# A nanobody against a winged helix-turn-helix protein

The target is a winged helix-turn-helix domain-containing protein from Micrococcaceae.

Target sequence: MSNILMNRTRSQIVRFLLKNGPSTCGEIGAELQASTSTIRRQLNFLGNAGLVQRASNQFTASPENVQRQTDDFAATFHCPVMQQDGLAPMN

Starting nanobody, numbered sequentially rather than by an antibody scheme: QVQLVESGGGLVQAGDSLRLSCAASGRTVTFIYMGWFRQAPGKERERVASIRVDSGITDYADSVKGRFTISRDNAKRTLYLQMNTLKPEDTAVYYCAAIAGFLSLYWGQGTQVTVSS

Computed backbone of the complex, before any changes:
């Protein structure tokens, strides 16, 4: 099982939507220099994973669900804090 | 925009070494984690090596321990992967990945490494 954000285009789409708000497939494609068919396919993957919602011809990202997926991905780096004594906890 | 660009891939024979580079360009962003991932045909993308930028703590997949070394050049904002004693099973597209602050996950486009027997 792989994390849905282990893909360059999907990560770019999510970041774009979180920055710009509701956007059309065409607007996303123009920014990423990708075809609308490529973007629509990736939006379908993101929608099925619950990271993106469609309303009419616009798409929005769920900040809460994106945060959850990013946290899951960060856990795959397996780089724990070596010094935990006496200092503020790691974010 | 922030971009990660990998380089250094190629076709080599078993036993050879390669050094991959990942340069960060564009807007300056503070990375928290960086790492190398790879994806062989028909397989899921997997972590190869990772580094926590502030501490320098690293971790490696069991399959590459002792053969691969991740490192970073602070001055050049560049991540490296030194791959020694390459095996045919190391054949994959290698991706650089980085996590910056809130909700910021970045990927490069990948560089192909092919190891022939």

All structures and changes in binding described here were computed, not measured.

## The CDR loops at target Gln67, Phe73, Phe77 and His78

The first variant, Phe102Met + Leu105Phe, altered CDR3. Phe102 had rested against target Gln67, while Leu105 touched target Leu5 and Phe73 and hydrogen-bonded through its backbone to target Arg15. When the pair was modeled, the complex was destabilized, and the starting design was kept. The variant had no reliable placement on the target. A bulky ring may fit poorly at position 105, but neither substitution was tested alone.

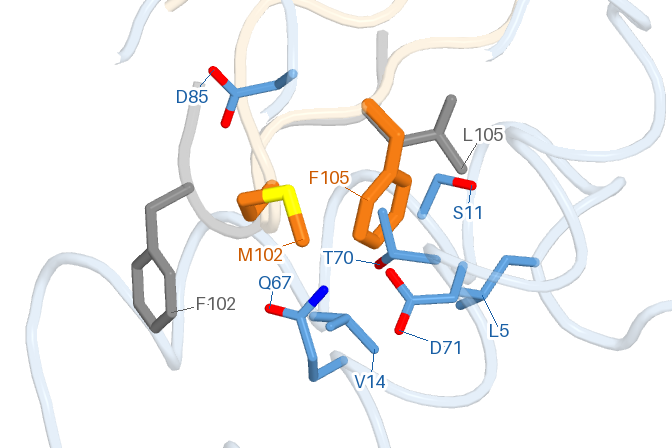
Leu105Phe + Phe102Met near target Leu5 and Gln67, with old side chains in gray, new ones in orange and target residues in blue. These views use one predicted model apiece and draw its polar contacts as dashes; the text follows the consensus of the predictions, so the two can differ.

In Asp59Asn + Ala97Leu, the CDR2 aspartate had lain against target His78, and the CDR3 alanine had grazed target Phe73. The pair was expected to weaken binding greatly and was dropped. No dependable complex emerged. Removing a negative charge beside the histidine could have been costly, as could forcing leucine into an alanine-sized space.

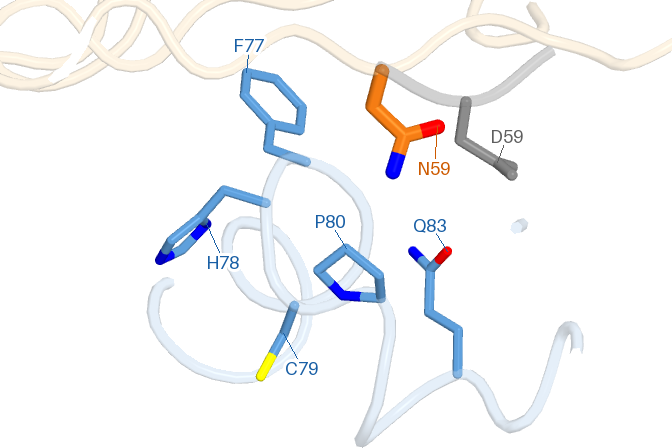
Asp59Asn beside target Phe77, His78 and Cys79.

Met34Gly + Ser50Arg changed two neighbors of target Phe77. Met34 in CDR1 scarcely reached it, whereas Ser50 in CDR2 both touched it and hydrogen-bonded to its backbone. Per the model, binding fell far below that of the starting design, and the variant's position was uncertain. Arginine was probably too long for the serine's place, although glycine at 34 may also have loosened the nanobody's core.

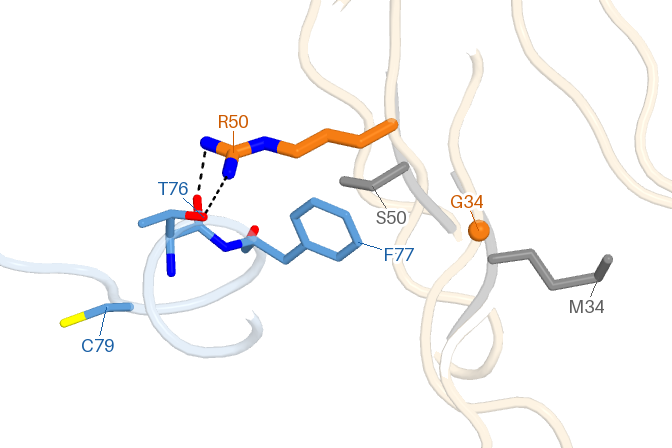
Ser50Arg + Met34Gly near target Thr76, Phe77 and Cys79.

Asp59His + Tyr106Arg replaced the aspartate beside target His78 and a CDR3 tyrosine that leaned on target Arg15. Given these substitutions, the variant was expected to fall far short of the starting design, which remained the best so far. It found no convincing binding mode. Arginine at 106 would put like charges together, and Asp59 had again been removed, so either change could have been responsible.

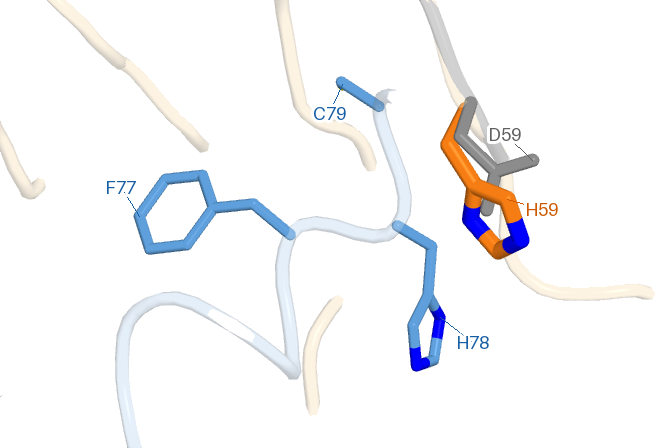
Asp59His near target Phe77, His78 and Cys79, with the variant laid onto the earlier design's pose.

## CDR3 and its neighbors along the target's helices

Leu103Met + Leu105Pro exchanged two CDR3 leucines. Leu103 had contacted target Leu18, Val66 and Gln67, and Leu105 had met target Leu5, Phe73 and Arg15. The predicted outcome was a large gain in binding, and this variant became the best design so far.

Met103 now lay along target Arg15, while Pro105 preserved the leucine's contacts, including the backbone hydrogen bond. Between them, the binder's Ser104 gained contact with target Ser11 and Val14 and a hydrogen bond to the Ser11 backbone. Framework Glu44 lost its bond to the backbone of target Ser2. Proline restricts backbone rotation and may have held the loop in a favorable shape, though its contribution could not be separated from methionine's.

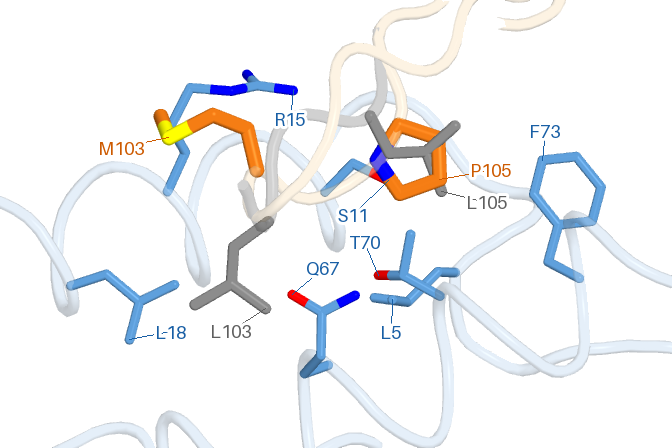
Leu105Pro + Leu103Met among target Leu5, Ser11, Arg15, Leu18 and Phe73.

Ser50Lys + Ile99Trp enlarged the serine bonded to target Phe77 and a CDR3 isoleucine nestled against target Phe73, Ala74 and Phe77. When these substitutions were modeled, the complex was strongly destabilized, and both were discarded. The variant could not be placed with confidence. Both new side chains probably needed more room than the surface around Phe77 offered.

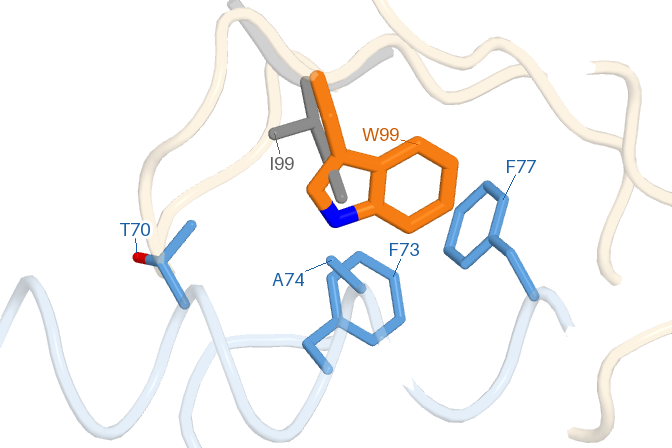
Ile99Trp near target Phe73, Ala74 and Phe77, with the variant laid onto the earlier design's pose.

In Tyr33Leu + Gly101Arg, the CDR1 tyrosine had covered target Ala74, Phe77 and Cys79, and the CDR3 glycine had just brushed target Thr70. The pair was expected to improve binding and was carried forward. Leu33 retained Ala74 and Phe77 but no longer reached Cys79, and Arg101 made no lasting contact. Framework Arg47 gained contact with target Phe77, while Ser104 lost target Val14. Leucine suits a nonpolar patch, but these contacts did not clearly explain the gain.

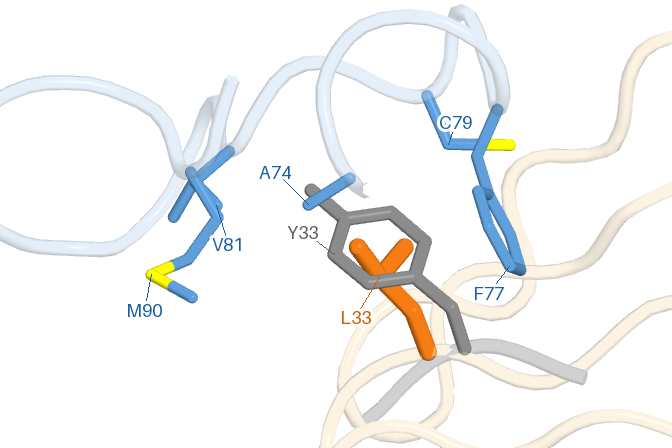
Tyr33Leu beside target Ala74, Phe77 and Cys79.

Arg101Gly + Ser104Gly removed the unengaged arginine and a serine that touched target Ser11 and hydrogen-bonded to both its backbone and target Arg15. Per the model, binding moved upward, making this the best design so far.

Gly101 skimmed target Gln67 and Thr70, and Gly104 kept only a backbone hydrogen bond to target Arg15. Met103 gained its own backbone bond to that arginine, Phe102 regained target Gln67 and Ile57 regained target Cys79, although Pro105 lost target Thr70. Glycine allows backbone angles that other residues disfavor, so the pair may have let CDR3 settle more comfortably around Arg15.

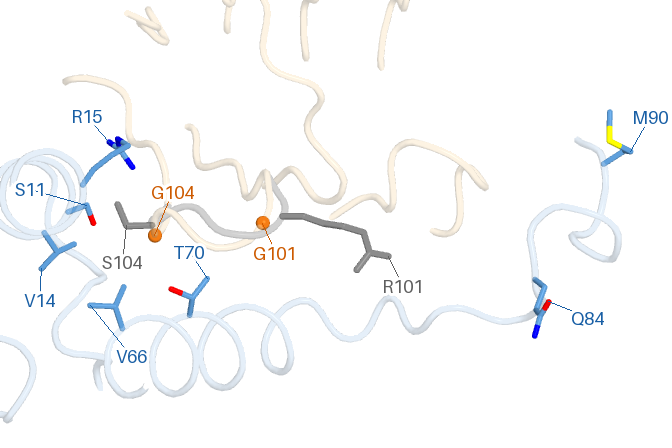
Ser104Gly + Arg101Gly near target Ser11, Val14, Arg15 and Thr70.

## Around target Phe77, Arg15 and the loop from His78

Ser50Phe + Tyr106Phe removed the hydroxyl groups of the serine bonded to target Phe77 and the tyrosine beside target Arg15. Given this pair, the variant was expected to bind far more weakly than the best design so far, and it was set aside. Both phenylalanines touched the same partners as before, but the hydrogen bond at position 50 vanished. Arg52, Ile57 and Ile99 also lost target Val81, Cys79 and Phe77, respectively. The ring at 50 probably crowded its neighbors away from the target.

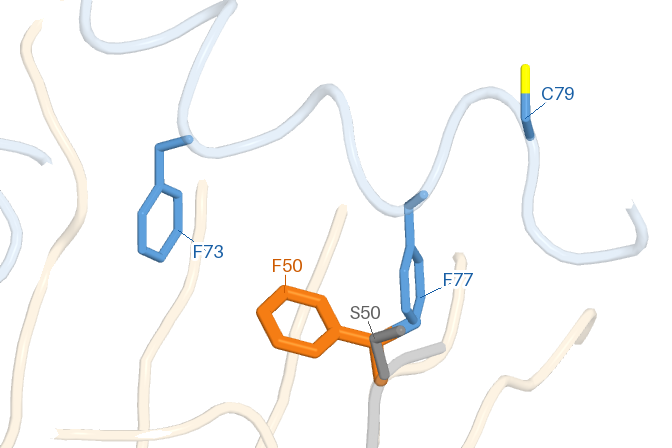
Ser50Phe beside target Phe73, Phe77 and Cys79.

Asp54Met + Met103Ser combined a CDR2 position that had no steady partner with the methionine that spanned target Arg15, Leu18 and Lys19. The predicted outcome was a loss of binding, so neither substitution was kept. Met54 remained unengaged, Ser103 only grazed its surroundings without the backbone bond to Arg15, and Ile57 lost target Cys79. Serine was probably too short to cover the leucine and the nonpolar stems of the two basic residues.

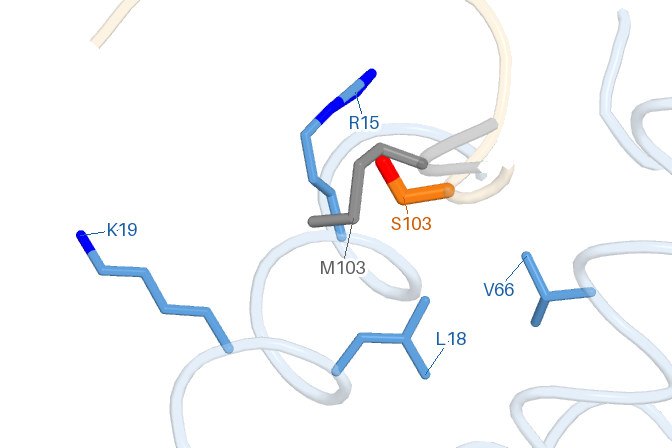
Met103Ser near target Arg15, Leu18, Lys19 and Val66.

Leu33Tyr + Ile99Leu changed two residues that both touched target Ala74 and Phe77, with Ile99 also reaching target Phe73. When the pair was modeled, the complex was essentially unaffected, and the best design so far stood. Tyr33 traded Ala74 for target Cys79. Leu99 kept the isoleucine's partners and added target Thr70, to which Phe102 gained a backbone hydrogen bond. The patch apparently accepted either combination, which cautions against crediting the earlier gain to Leu33 alone.

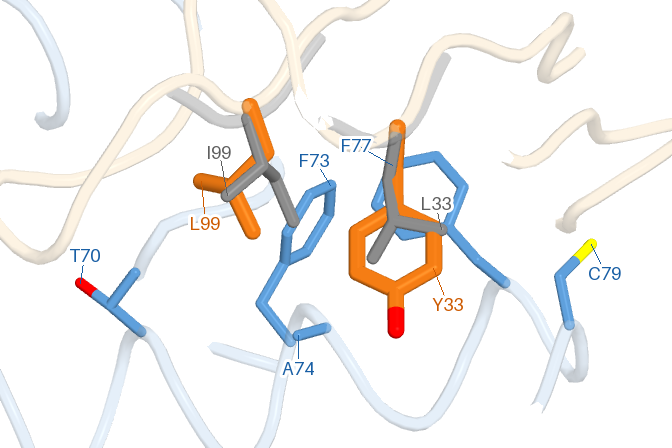
Ile99Leu + Leu33Tyr against target Thr70, Phe73, Ala74, Phe77 and Cys79.

In Gly35Asn + Ser55Gln, the CDR1 glycine had lightly touched target Phe77, and the CDR2 serine had just reached target Asn91. The pair was expected to weaken binding sharply and was rejected. No trustworthy arrangement of the complex was found. Position 55 was peripheral, so the likelier cause was an asparagine intruding on space that Gly35 had left for Phe77.

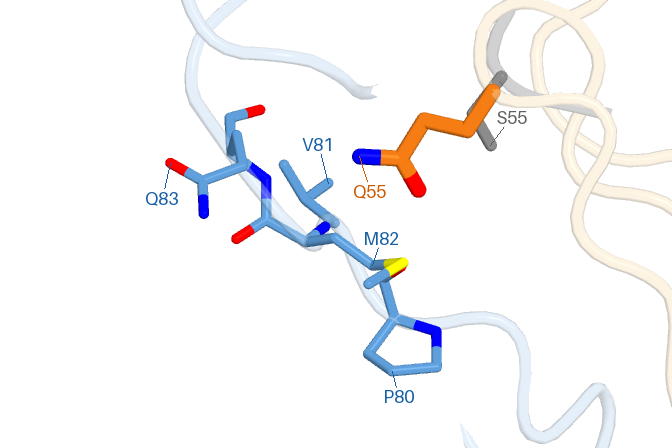
Ser55Gln near target Pro80, Val81 and Met82, with the variant laid onto the earlier design's pose.

Ser50Met + Arg52Phe replaced two CDR2 residues that hydrogen-bonded to the target's backbone, Ser50 at Phe77 and Arg52 at Cys79. Arg52 also lay against target Pro80 and Val81. Per the model, binding dropped steeply, and the variant was not retained.

Met50 still touched Phe77, and Phe52 met target Cys79, Val81 and Met82, but both hydrogen bonds were gone. The nanobody shifted, separating Asp59 from target His78 and Met103 from target Lys19. Nonpolar contact apparently could not replace the polar groups that had held this stretch of backbone in register.

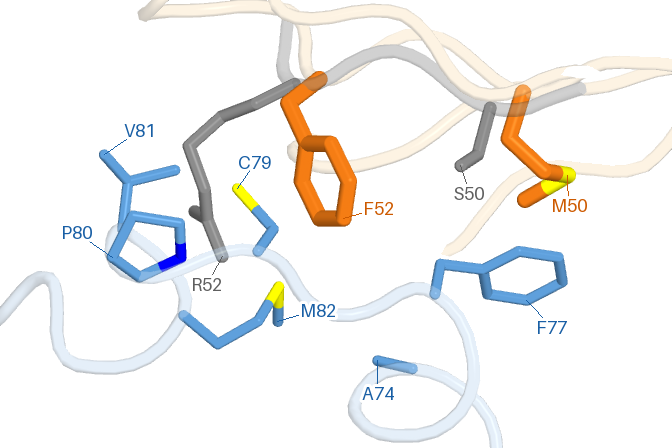
Arg52Phe + Ser50Met along target Phe77, Cys79, Pro80, Val81 and Met82.

## The rim near target Cys79 and Gln67

Ser55Lys + Ile57Leu altered the serine near target Asn91 and the CDR2 isoleucine resting on target Cys79. Given these substitutions, the variant was expected to bind about as well as the best design so far, which was retained. Lys55 found no steady partner and Leu57 only grazed Cys79, while the binder's Ile32 and Leu33 picked up target Val81. Small gains and losses may have offset each other. The tolerance of a long side chain at 55 also added to the suspicion on Gly35Asn.

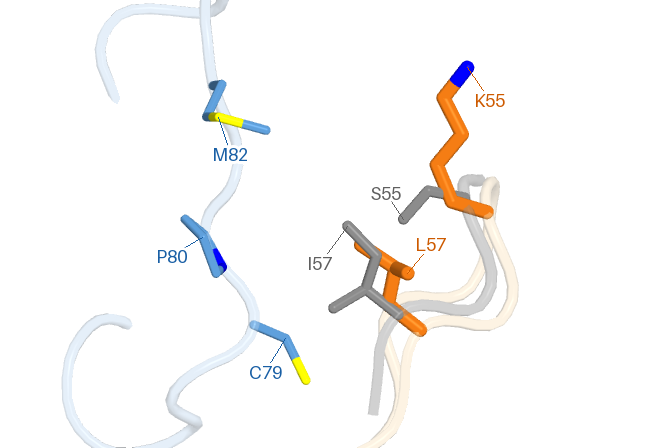
Ile57Leu + Ser55Lys near target Cys79, Pro80 and Met82.

Ile57Leu + Phe102Tyr made conservative changes to the residues touching target Cys79 and Gln67, respectively. The predicted outcome was no real change in binding, and the pair was not adopted. Both new side chains kept those partners. Leucine has the same size as isoleucine, and the tyrosine's added hydroxyl apparently found nothing useful to do.

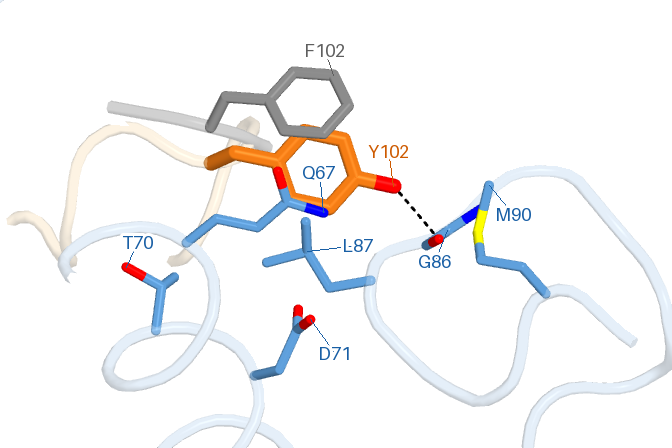
Phe102Tyr near target Gln67, Thr70 and Asp71.

Leu33Met + Phe102Gln replaced the leucine against target Ala74 and Phe77 and the ring against target Gln67. When the pair was modeled, the stability of the complex was about the same, so the best design so far was kept. Met33 held only Phe77, Gln102 still touched Gln67, and Ile57 lost target Cys79. Position 102 therefore seemed not to need a ring, which points to Leu105Phe as the likelier problem in the first variant.

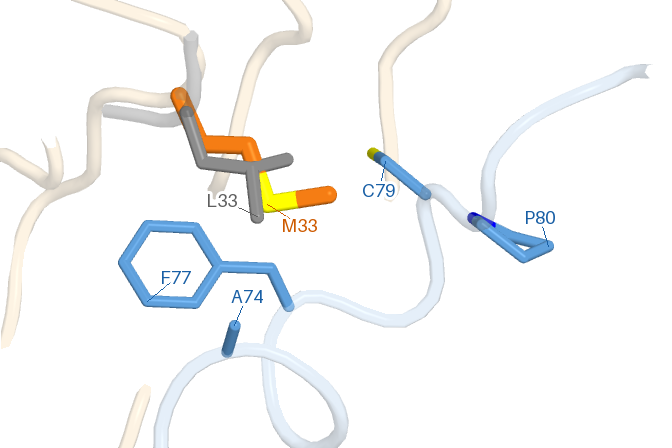
Leu33Met near target Ala74, Phe77 and Cys79.

## The complex as a whole

The best design overall carried Tyr33Leu + Leu103Met + Ser104Gly + Leu105Pro, with position 101 back at its original glycine. It was predicted to bind far better than the starting nanobody, through a confidently modeled interface.

Final sequence: QVQLVESGGGLVQAGDSLRLSCAASGRTVTFILMGWFRQAPGKERERVASIRVDSGITDYADSVKGRFTISRDNAKRTLYLQMNTLKPEDTAVYYCAAIAGFMGPYWGQGTQVTVSS

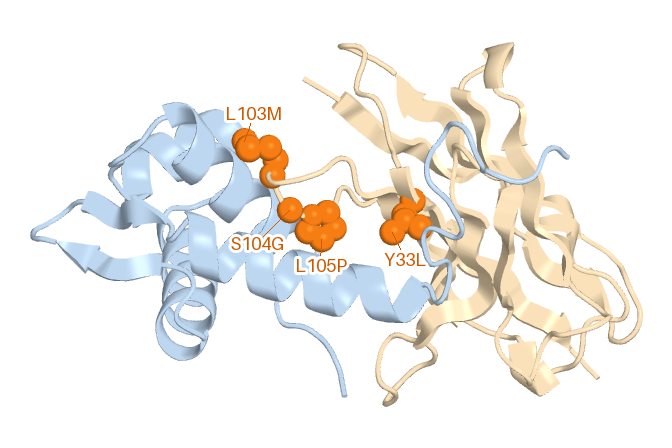
The whole final complex, with the target in pale blue, the binder in pale orange and side chains that differ from the start as orange spheres.

## What the target wants from a binder

The predictions favor nonpolar cover for target Phe73, Ala74 and Phe77, supplied by the binder's Leu33, Phe37, Ile99 and Pro105. Framework residues extend the interface, with Trp107 lying along target Met6 to Arg8 and bonding to the backbone of target Leu5, and Arg47 bonding to the backbone of target Thr76. These framework positions were never varied.

Around target Arg15, the predictions favor a long nonpolar side chain at 103, glycine at 104 and proline at 105, all offering backbone hydrogen bonds, with Tyr106 alongside. Along target Phe77 to Val81, they favor a small polar residue at 50 and arginine at 52, both bonded to the target's backbone, with Asp59 beside target His78. Positions 33, 55, 57 and 102 appear to allow more variety.

The clearest thing to avoid is bulk at position 50, since every variant carrying a larger residue there was predicted to bind far worse. Enlarging 35 or 97, placing a large ring at 99 or 105, shortening 103 and replacing Asp59 or Tyr106 also accompanied predicted losses, although each was tested only alongside another substitution.